# Reworking a nanobody against metallopeptidase toxin 4: seventeen candidates, residue by residue

The target is metallopeptidase toxin 4 from *Chryseobacterium taichungense*, possibly only one domain of it. The binder is a 118-residue nanobody. Nobody measured binding here: the structures and the effects on affinity are all output from a structure prediction model. Both chains are numbered sequentially, so antibody numbering schemes do not apply.

Target sequence: MELVEAIKSGRLANYLKTKFNQLLGREEEVFDELLDELGWEGKSASKRGKFLGREYMNNRQMKALEKYIAEVLGDVGVVMRKGEDKFLDASGAQAGFSPTSKELFFRKKFTFYEAFHEIQHALEFKLLGKDAYLEGMFGTRAEKAIRTYKREKWVYDKIMEKKHLFNELELKDADRVLNEVIKKLELEGINYKKL

Starting nanobody: QVQLVESGGGLVQPGGSLRLSCVDSRSISSHYAVNWYRQAPGKERELVAALSSNGDPAYADSVKGRFTISRDNAKNTVYLQMRDLKPEDTAVYYCNLGDLVGFDDGPWGQGTQVTVSS

Folding the sequences together gives this model.
């Protein structure tokens, strides 16, 4: 069914729903392909884990991740940067996403959990568009705290939707990140449950 | 450790112009976003302008059309060109790296004072 045909027949709502479901199914397919290329086995943690009970990604896995990022985020101009340790140290960040430059910043060595977190920021950027994603960036302290909560809550919810991919230390870290942002809201007198 | 140094501030009359400089002595900032902030006495530090690593600028509403942020990679310097200055622009101005989601805390230098006297 073509768009023009759907409009003429009065079936536009069904046409849009079908296209939305097709896009969702394709994105999950691409993500499942990434998991296969990573050799990902779910919650397992290595005793040799370097960060939160997880080994750093090897070169093959980083290449697979680069391919995934290009496939799902390339159309909005998001690119990956590795080896940004000095910049991330100066920023106080383990990893990061810059919405103004559309760049994902990773260290020379990083885990899938760290990458997944930042990729979810970039996917939210793609969903909302630049202007909506930046809303509150130039605001008051309270407005910036609300923005940060919304951005981190999105990532938290995505991690919990796929919690079978993460170990207990990684899931505790996700809880820690969200709780820190909630505390900043509470310092501003904001009840996060009304957001 | 990365440290950015601000300069170019001074005393200026309303309607005047100043160009602030943000110099990166270690030459590592040429590929990062660089932001300008300001802090007036008794007020919160506020983001004024941001320049992405690929050269896209963004501005607070209060300065749009009057301020221009730019980069000269050959000099490892980011500029804030301020025109049509108003008393409300009086503040200490700071630059630092990055606009990463959830990170607005950078190391802060001494800043450079801008005073617009009526």
């Amino acid at each position: 069914m073509e768009l023009v045909e759907a409009i003429k027949s009065g079936r536009l709502a069904n046409y849009l729903k079908t296209k939305f479901n097709q896009l969702l199914g394709r994105e999950e397919e691409v993500f499942d392909e990434l998991l296969d290329e990573l050799g990902w086995e779910g919650k397992s943690a290595s005793k040799r884990g370097k960060f939160l009970g997880r080994e750093y990604m090897n070169n093959r896995q980083m290449k697979a991740l680069e391919k995934y990022i290009a496939e799902v985020l390339g159309d909005v101009g998001v690119v990956m940067r590795k080896g940004e340790d000095k910049f991330l140290d100066a920023s106080g960040a383990q990893a990061g996403f810059s919405p103004t430059s559309k760049e994902l910043f990773f260290r020379k060595k990083f885990t899938f959990y760290e990458a997944f977190h930042e990729i979810q920021h970039a996917l939210e950027f793609k969903l909302l568009g630049k202007d909506a994603y930046l809303e509150g960036m130039f605001g008051t302290r309270a407005e910036k705290a609300i923005r940060t909560y919304k951005r981190e809550k999105w990532v938290y919810d995505k991690i919990m939707e796929k919690k079978h991919l993460f170990n207990e230390l990684e899931l505790k870290d996700a809880d820690r990140v969200l709780n820190e942002v909630i505390k900043k809201l509470e310092l501003e007198g904001i009840n996060y449950k009304k957001l | 450790q990365v440290q950015l140094v601000e300069s170019g501030g001074g005393l200026v009359q309303p309607g005047g112009s100043l160009r602030l400089s943000c110099v990166d002595s270690r030459s590592i900032s040429s590929h990062y976003a660089v932001n300008w902030y300001r802090q007036a006495p008794g007020k919160e530090r506020e983001l004024v302008a941001a320049l992405s690593s690929n050269g896209d600028p963004a501005y607070a509403d209060s300065v749009k059309g009057r301020f221009t942020i730019s980069r000269d990679n050959a000099k490892n310097t980011v500029y804030l060109q301020m025109r049509d200055l108003k008393p409300e622009d009086t503040a200490v101005y700071y630059c630092n790296l990055g606009d990463l989601v959830g990170f607005d805390d950078g190391p802060w230098g001494q800043g450079t004072q801008v005073t617009v006297s009526s």

In the starting pose, CDR3 did much of the work. Binder Leu100 sat among target Phe87, Gly96, Phe97, Ser98 and Phe105. Val101 paired backbone to backbone with Phe97 and packed against Pro99, His121, Tyr133 and Arg151. Asp99 hydrogen-bonded to Ser98 and Thr100, and Phe103 covered Gly92 and Ala93. From CDR1, Tyr32 reached Glu84, Phe87 and Phe105. CDR2 lay over Thr100, Ser101, Glu103 and Phe138, while framework Glu44 formed a salt bridge with Arg141. This design was the first baseline.

## p.Asp99Gln/p.Val101Arg/p.Pro107Trp

All three replacements were in CDR3. Asp99 hydrogen-bonded to target Ser98 and Thr100, Val101 packed around Phe97 and Tyr133, and Pro107 only grazed Ala90. The candidate was predicted to bind much worse, so the baseline stayed. Its pose was too uncertain to read new contacts. A likely problem is the charged Arg101, which replaced a small hydrophobic residue close to the target's own Arg151.

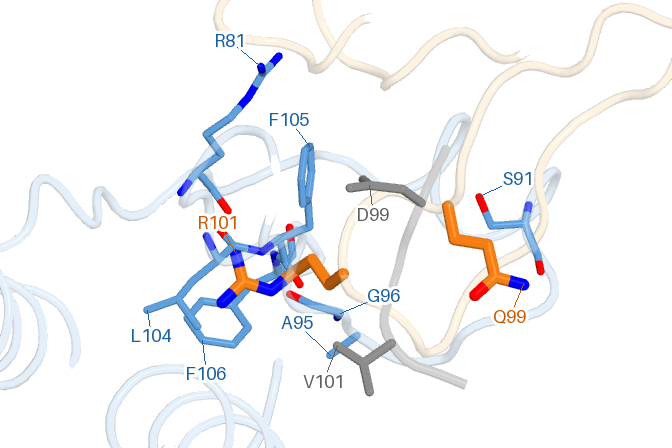
Close-up of p.Val101Arg and p.Asp99Gln laid onto the earlier pose, with the old side chains gray, the new ones orange and target residues including Arg81, Ser91 and Phe105 blue. The close-ups each come from a single predicted structure, whose polar contacts are dashed; a bond that most other predictions lack is treated as absent in the text.

## p.Tyr32Gln/p.Gly102His/p.Phe103Glu

Tyr32 in CDR1 packed on target Phe87 and Phe105 and hydrogen-bonded to Glu84. In CDR3, Gly102 brushed Thr148 and Phe103 packed on Gly92 and Ala93. This candidate was expected to reduce affinity severely, and the baseline was kept. No reliable pose emerged, but losing two aromatic side chains at once probably cost contact area.

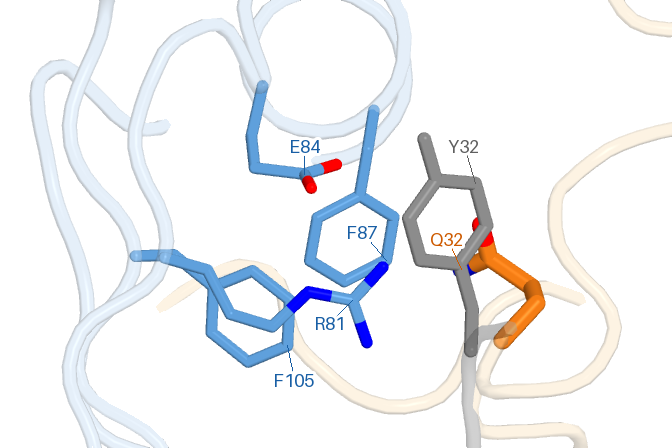
Close-up of p.Tyr32Gln laid onto the earlier pose, with target Arg81, Glu84, Phe87 and Phe105.

## p.Ser53Leu/p.Asp56Leu/p.Asp99Arg

In CDR2, Ser53 hydrogen-bonded to target Glu103, while Asp56 had no lasting contact. Asp99 in CDR3 held Ser98 and Thr100. The combination was predicted to bind far worse than the baseline, which remained in place. The model did not settle on a trustworthy interface. Leucine's side chain cannot hydrogen-bond as serine's can, which may have contributed, though the three effects cannot be separated.

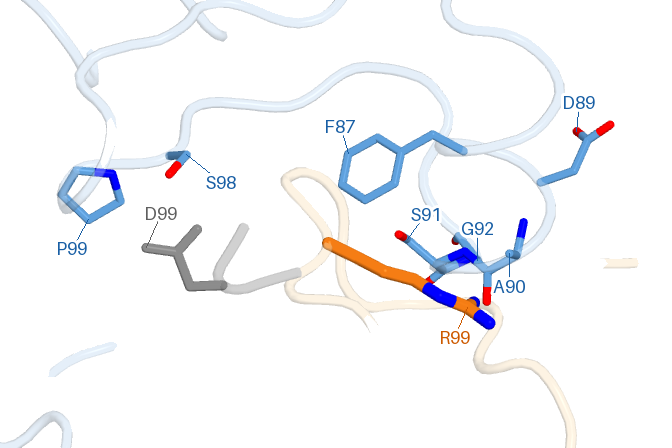
Close-up of p.Asp99Arg laid onto the earlier pose, with target residues including Phe87, Asp89, Ser98 and Pro99.

## p.Leu97Phe/p.Gly102Phe/p.Phe103Tyr

These neighbors all belonged to CDR3. Leu97 packed on target Phe87, Gly102 came near Thr148, and Phe103 lay against Gly92 and Ala93. The candidate was expected to reduce affinity, and the baseline did not change. With the pose uncertain, contacts could not explain the drop. One possibility is crowding, since Phe102 put a bulky ring where there had been no side chain.

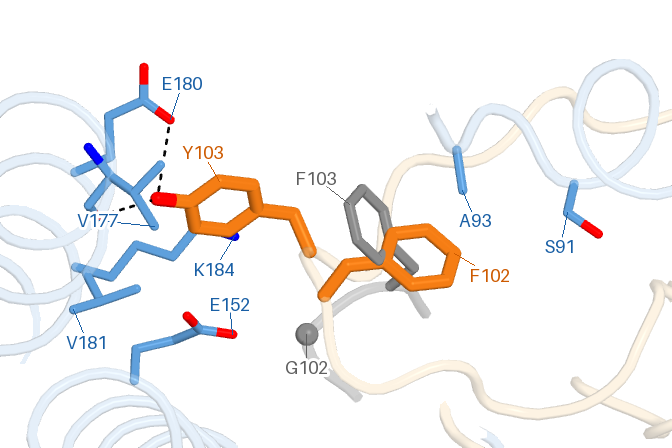
Close-up of p.Phe103Tyr and p.Gly102Phe, with target residues including Ser91, Ala93, Glu152 and Lys184.

## p.His31Tyr/p.Leu100Lys/p.Val101Gly

His31 in CDR1 used its backbone to hydrogen-bond to target Arg81. Leu100 filled a largely hydrophobic site beside Phe87, Phe97 and Phe105, and Val101 packed next to it on Phe97 and Pro99. The trio was predicted to bind much worse and was not carried forward. Its new contacts could not be assigned with confidence. Lysine's charge probably suited Leu100's greasy surroundings poorly.

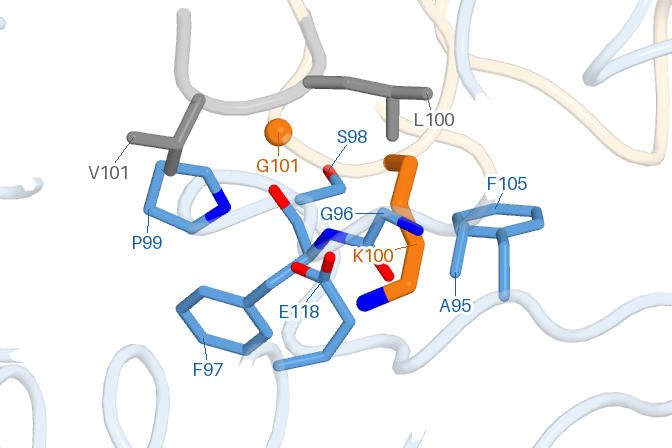
Close-up of p.Leu100Lys and p.Val101Gly laid onto the earlier pose, with target residues including Gly96, Phe97, Pro99 and Phe105.

## p.His31Tyr/p.Ser52Ile/p.Val101Gly

Here Leu100 was left alone and CDR2 changed instead. Ser52 packed on target Thr100 and Ser101, His31 made its backbone bond to Arg81, and Val101 touched Phe97, Pro99, His121, Tyr133 and Arg151. A large loss of affinity was again expected, so the baseline held. The resulting pose was unclear. Glycine has no side chain to replace valine's packing, a plausible part of the loss.

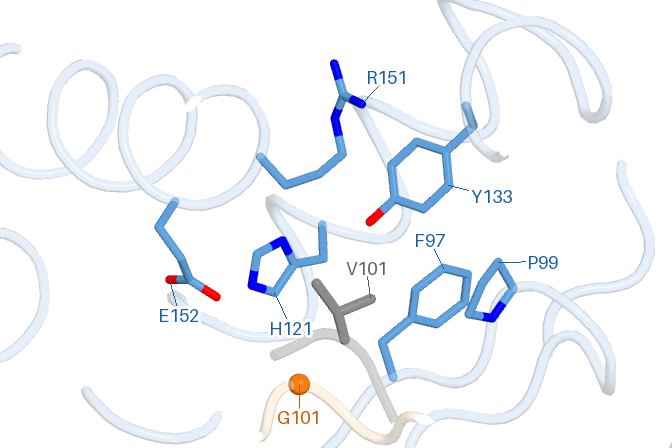
Close-up of p.Val101Gly, with target residues including Phe97, His121, Tyr133 and Arg151.

## p.Ser53Tyr/p.Tyr59Trp/p.Val101Gln

Ser53 hydrogen-bonded to target Glu103, Tyr59 skimmed Phe138, and Val101 packed among Phe97, Pro99 and Tyr133. This candidate, too, was predicted to bind far worse, leaving the baseline as it was. There was no dependable model of its contacts. Glutamine is longer and more polar than valine, which may not have suited the site around Phe97 and Tyr133.

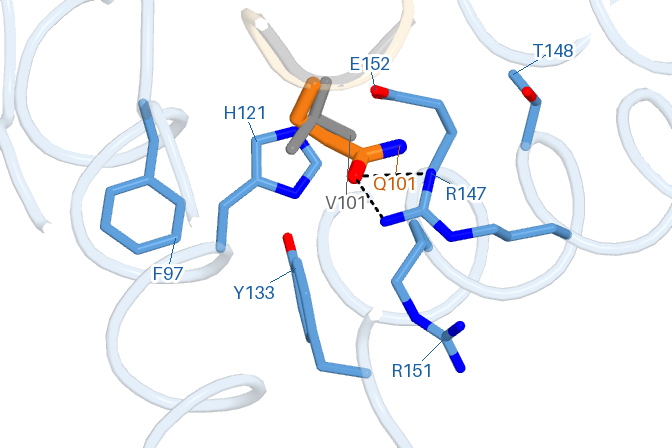
Close-up of p.Val101Gln, with target residues including Phe97, His121, Tyr133 and Arg151.

## p.Ser52Gly/p.Asp99Gly/p.Asp104Asn

Ser52 packed on target Thr100 and Ser101. Asp99 hydrogen-bonded to Ser98 and Thr100 and packed on Met137, while Asp104 lightly touched Lys144. The candidate was expected to reduce affinity, though less drastically than most before it, and the baseline stayed.

This time the pose was readable. Gly52 and Gly99 made only faint contacts, and Asn104 made none that lasted. Ala50 now packed on Thr100, and the backbone of Pro57 hydrogen-bonded to Lys130. Those gains probably did not make up for the loss of Asp99's side-chain hydrogen bonds.

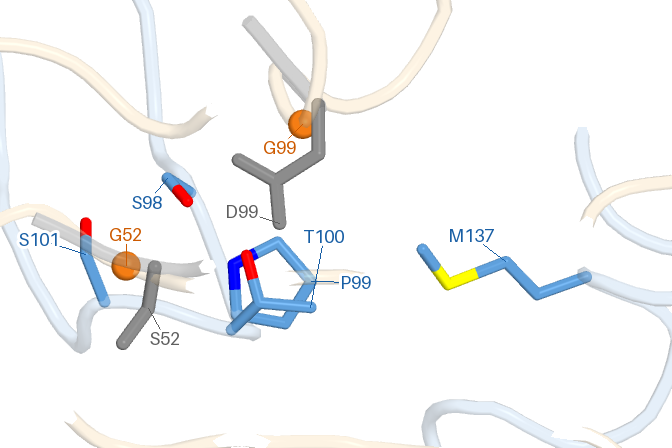
Close-up of p.Asp99Gly and p.Ser52Gly, with target Ser98, Pro99, Thr100, Ser101 and Met137.

## p.Ala33Ser/p.Ala58Val/p.Leu100Lys

Ala33 in CDR1 had no steady target contact, and Ala58 in CDR2 packed on target Phe138. Leu100 was buried against Phe87, Phe97 and Phe105. The set was predicted to bind much worse, and the baseline survived. The interface could not be modeled confidently. The charge on Lys100 is again a reasonable suspect, given its hydrophobic neighbors.

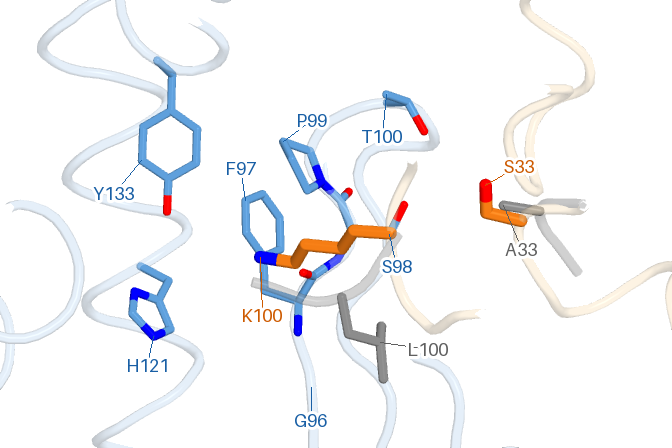
Close-up of p.Leu100Lys and p.Ala33Ser laid onto the earlier pose, with target residues including Phe97, Thr100, His121 and Tyr133.

## p.Ala58Val/p.Asp99Ser/p.Leu100Lys

Two of these replacements had just been tried; the new one was at Asp99, which hydrogen-bonded to target Ser98 and Thr100. Ala58 contacted Phe138, and Leu100 packed on Phe87, Phe97 and Phe105. Affinity was expected to fall sharply, so nothing was carried forward. New contacts were not resolved. Serine is shorter than aspartate and uncharged, so it may have replaced those bonds poorly, on top of any harm from Lys100.

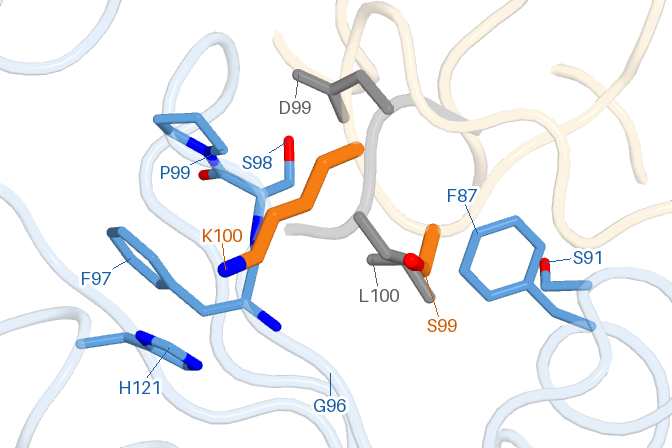
Close-up of p.Leu100Lys and p.Asp99Ser laid onto the earlier pose, with target residues including Phe87, Phe97, Ser98 and His121.

## p.Tyr59Asp/p.Gly98Ser/p.Leu100Ala

Tyr59 and Gly98 made marginal contacts with target Phe138 and Phe87, respectively. Leu100 packed on Phe87, Gly96, Phe97, Ser98 and Phe105. The candidate was predicted to bind much worse than the baseline, which was retained. The pose offered no firm contacts to compare. Alanine is hydrophobic but much smaller than leucine, so it probably filled the site poorly.

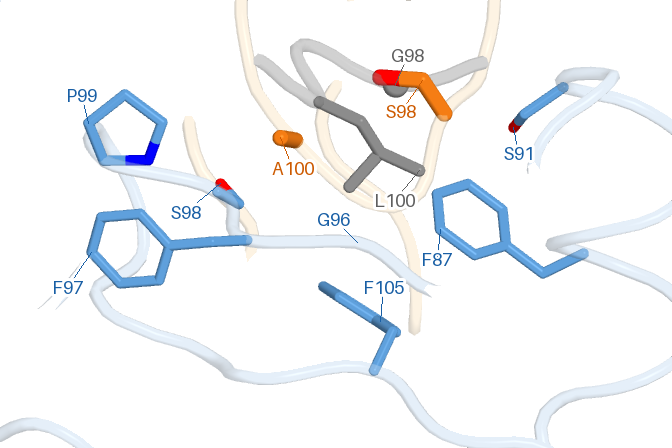
Close-up of p.Leu100Ala and p.Gly98Ser laid onto the earlier pose, with target residues including Phe87, Gly96, Phe97 and Phe105.

## p.His31Tyr/p.Gly55Arg/p.Val101Gly

His31 contacted target Arg81 through its backbone, Gly55 in CDR2 had no stable partner, and Val101 packed on Phe97, Pro99, His121, Tyr133 and Arg151. A severe drop in affinity was expected, and the baseline stood. The model again lacked a confident arrangement. The missing valine side chain may have mattered, but p.His31Tyr accompanied p.Val101Gly every time, so neither was isolated.

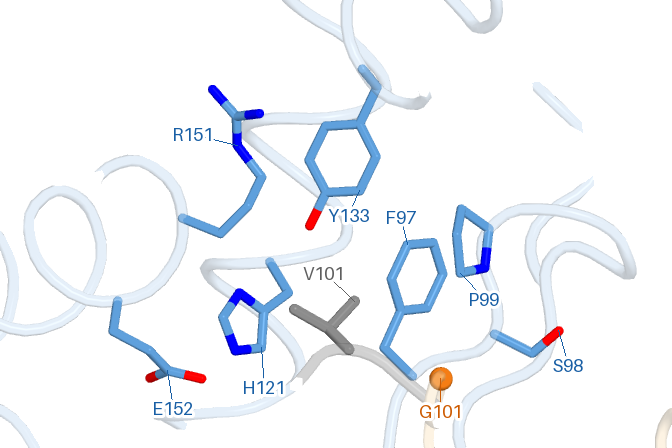
Close-up of p.Val101Gly laid onto the earlier pose, with target residues including Phe97, Pro99, Tyr133 and Arg151.

## p.Ala50Ile/p.Leu97Tyr/p.Phe103Tyr

Ala50 in CDR2 had no steady contact with the target. Leu97 packed on target Phe87, and Phe103 on Gly92 and Ala93. This candidate was predicted to bind much better and became the new baseline.

Ile50 now packed on Thr100, Met137 and Phe138. Tyr97 touched Phe87 only lightly, while Tyr103 kept the Gly92 and Ala93 contacts. The larger hydrophobic side chain at position 50 is the clearest visible gain, although the three replacements were not tested separately.

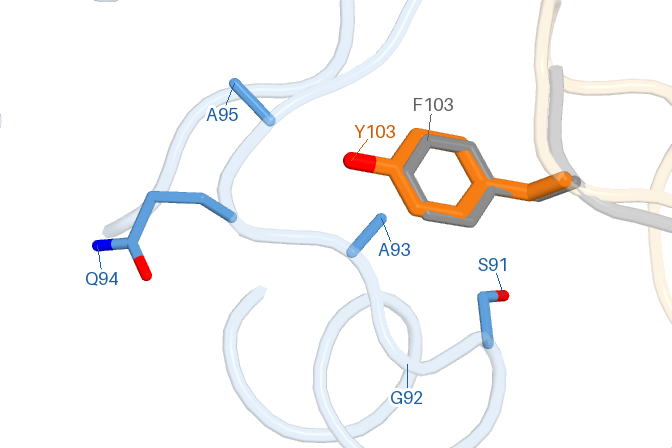
Close-up of p.Phe103Tyr, with target Ser91, Gly92, Ala93, Gln94 and Ala95.

## p.Ser53Asn/p.Asn54Arg/p.Gly98Arg

Working from the new baseline, this candidate changed Ser53, which hydrogen-bonded to target Glu103, along with Asn54 and Gly98, which had slight contacts with Ser101 and Phe87. It was predicted to bind far worse, so the baseline was unchanged.

Arg98 packed on Ser91 and hydrogen-bonded to its backbone. Asn53, however, only brushed Arg81, Ser101 and Glu103, and Arg54 found no steady partner. Losing the bond to Glu103 may have hurt, but the contacts do not fully explain so large a drop.

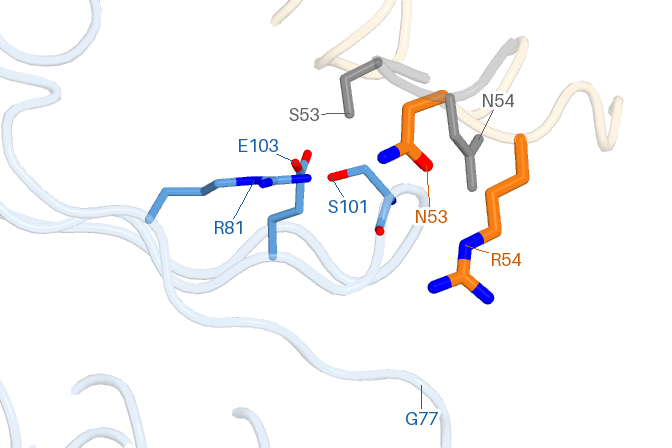
Close-up of p.Ser53Asn and p.Asn54Arg, with target Gly77, Arg81, Ser101 and Glu103.

## p.His31Tyr/p.Leu100Phe/p.Tyr103Phe

His31 made its backbone bond to target Arg81, Leu100 packed among Phe87, Phe97 and Phe105, and Tyr103 covered Gly92 and Ala93. The candidate was expected to reduce affinity, and the baseline was kept.

Tyr31 retained the backbone bond, and Phe103 kept its packing. Phe100 even added Leu88, Ser91 and Ala93 to its contacts. Meanwhile, Val101 lost its backbone pairing with Phe97 and its packing on Phe97 and Pro99, shifting toward Thr148 and Glu152. The bulkier Phe100 may have displaced its neighbor.

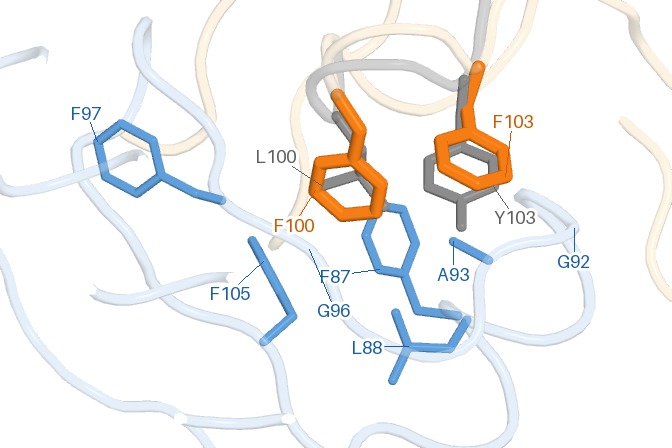
Close-up of p.Leu100Phe and p.Tyr103Phe, with target residues including Phe87, Gly92, Phe97 and Phe105.

## p.Tyr32Phe/p.Asp99Gln/p.Tyr103Gly

Tyr32 hydrogen-bonded to target Glu84 and packed on Phe87 and Phe105. Asp99 bonded to Ser98 and Thr100, and Tyr103 packed on Gly92 and Ala93. The combination was predicted to bind much worse, and the baseline remained.

Phe32 barely met Glu103, Gln99 kept only a backbone hydrogen bond to Ser98 plus packing on Met137, and Gly103 had no steady contact. Bonds from His31 to Arg81 and from Glu44 to the backbone of Arg141 also disappeared. Phenylalanine lacks the hydroxyl needed for Tyr32's side-chain hydrogen bond, probably one of several losses.

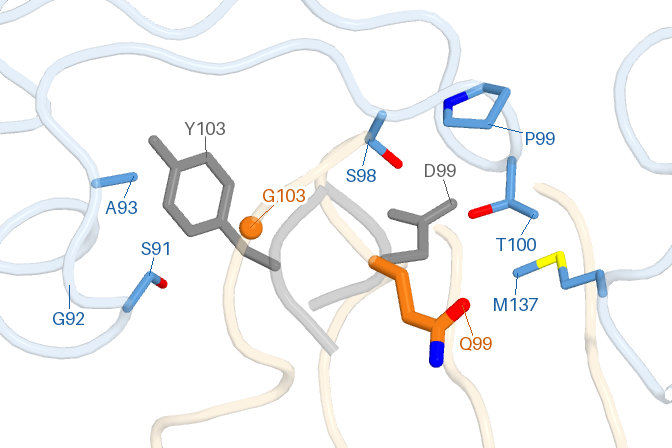
Close-up of p.Asp99Gln and p.Tyr103Gly, with target residues including Gly92, Ala93, Ser98 and Thr100.

## p.Ile50Tyr/p.Ser52Asn/p.Asn54Trp

All three replacements were in CDR2. Ile50 packed on target Thr100, Met137 and Phe138, Ser52 on Thr100 and Ser101, and Asn54 hardly touched Ser101. The candidate was predicted to bind better and became the baseline.

Tyr50 kept all of Ile50's partners. Asn52 added a hydrogen bond to the backbone of Thr100, and Trp54 bonded to the backbone of Ser101 while packing on Ser101 and Glu103. The backbone of Ser53 also bonded to Ser101, whereas His31 lost its bond to Arg81. The added polar and aromatic contacts probably outweighed that loss.

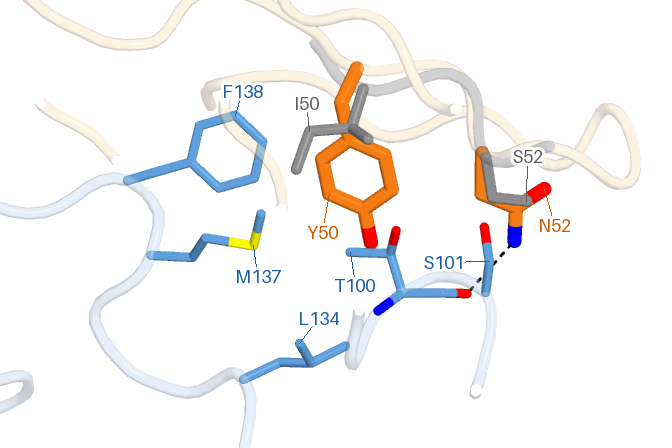
Close-up of p.Ile50Tyr and p.Ser52Asn, with target Thr100, Ser101, Leu134, Met137 and Phe138.

## The best design

The last candidate was the best overall. It was predicted to bind much better than the starting nanobody, with a confidently modeled interface. It differed from the start by p.Ala50Tyr/p.Ser52Asn/p.Asn54Trp/p.Leu97Tyr/p.Phe103Tyr.

Final nanobody: QVQLVESGGGLVQPGGSLRLSCVDSRSISSHYAVNWYRQAPGKERELVAYLNSWGDPAYADSVKGRFTISRDNAKNTVYLQMRDLKPEDTAVYYCNYGDLVGYDDGPWGQGTQVTVSS

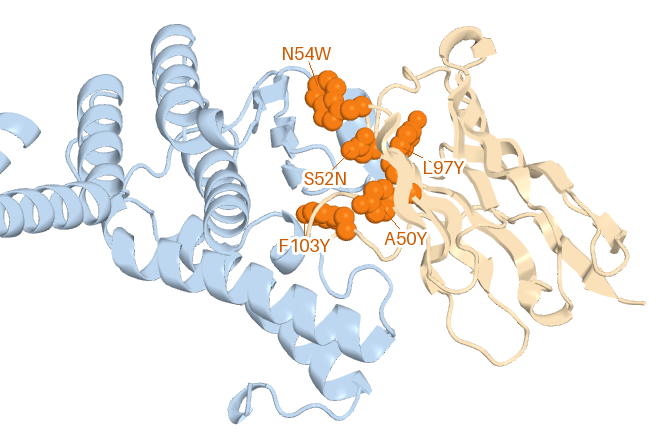
The whole final complex, with the target pale blue, the binder pale orange and the side chains that differ from the start shown as orange spheres.

## What this target wants from a binder

The predictions favored keeping the CDR3 core. Leu100 suited the site lined by target Phe87, Phe97 and Phe105: candidates with lysine, alanine or phenylalanine there all fared worse. Val101 seemed to need a compact hydrophobic side chain, since those with arginine, glycine or glutamine did poorly. Asp99 was best left as aspartate to hold Ser98 and Thr100. These replacements always came in combinations, so their individual costs remain uncertain.

At position 103, an aromatic residue kept contact with Gly92 and Ala93, while glutamate and glycine appeared only in poor candidates. Whether tyrosine beats phenylalanine was not isolated. Tyr32 was worth keeping for both its ring and its hydrogen bond to Glu84.

CDR2 offered the most room for improvement. The predictions favored a large side chain at position 50 against Met137 and Phe138, asparagine at 52 for the backbone of Thr100, and tryptophan at 54 over Ser101 and Glu103. Ser53 was best left alone, as leucine, tyrosine and asparagine there all came with large predicted losses.

The main things to avoid were charge in the hydrophobic CDR3 core, loss of side chains that fill it, and bulk that might displace Val101. Extra contacts alone were not enough: Phe100 touched more of the target, yet its candidate was still predicted to bind worse.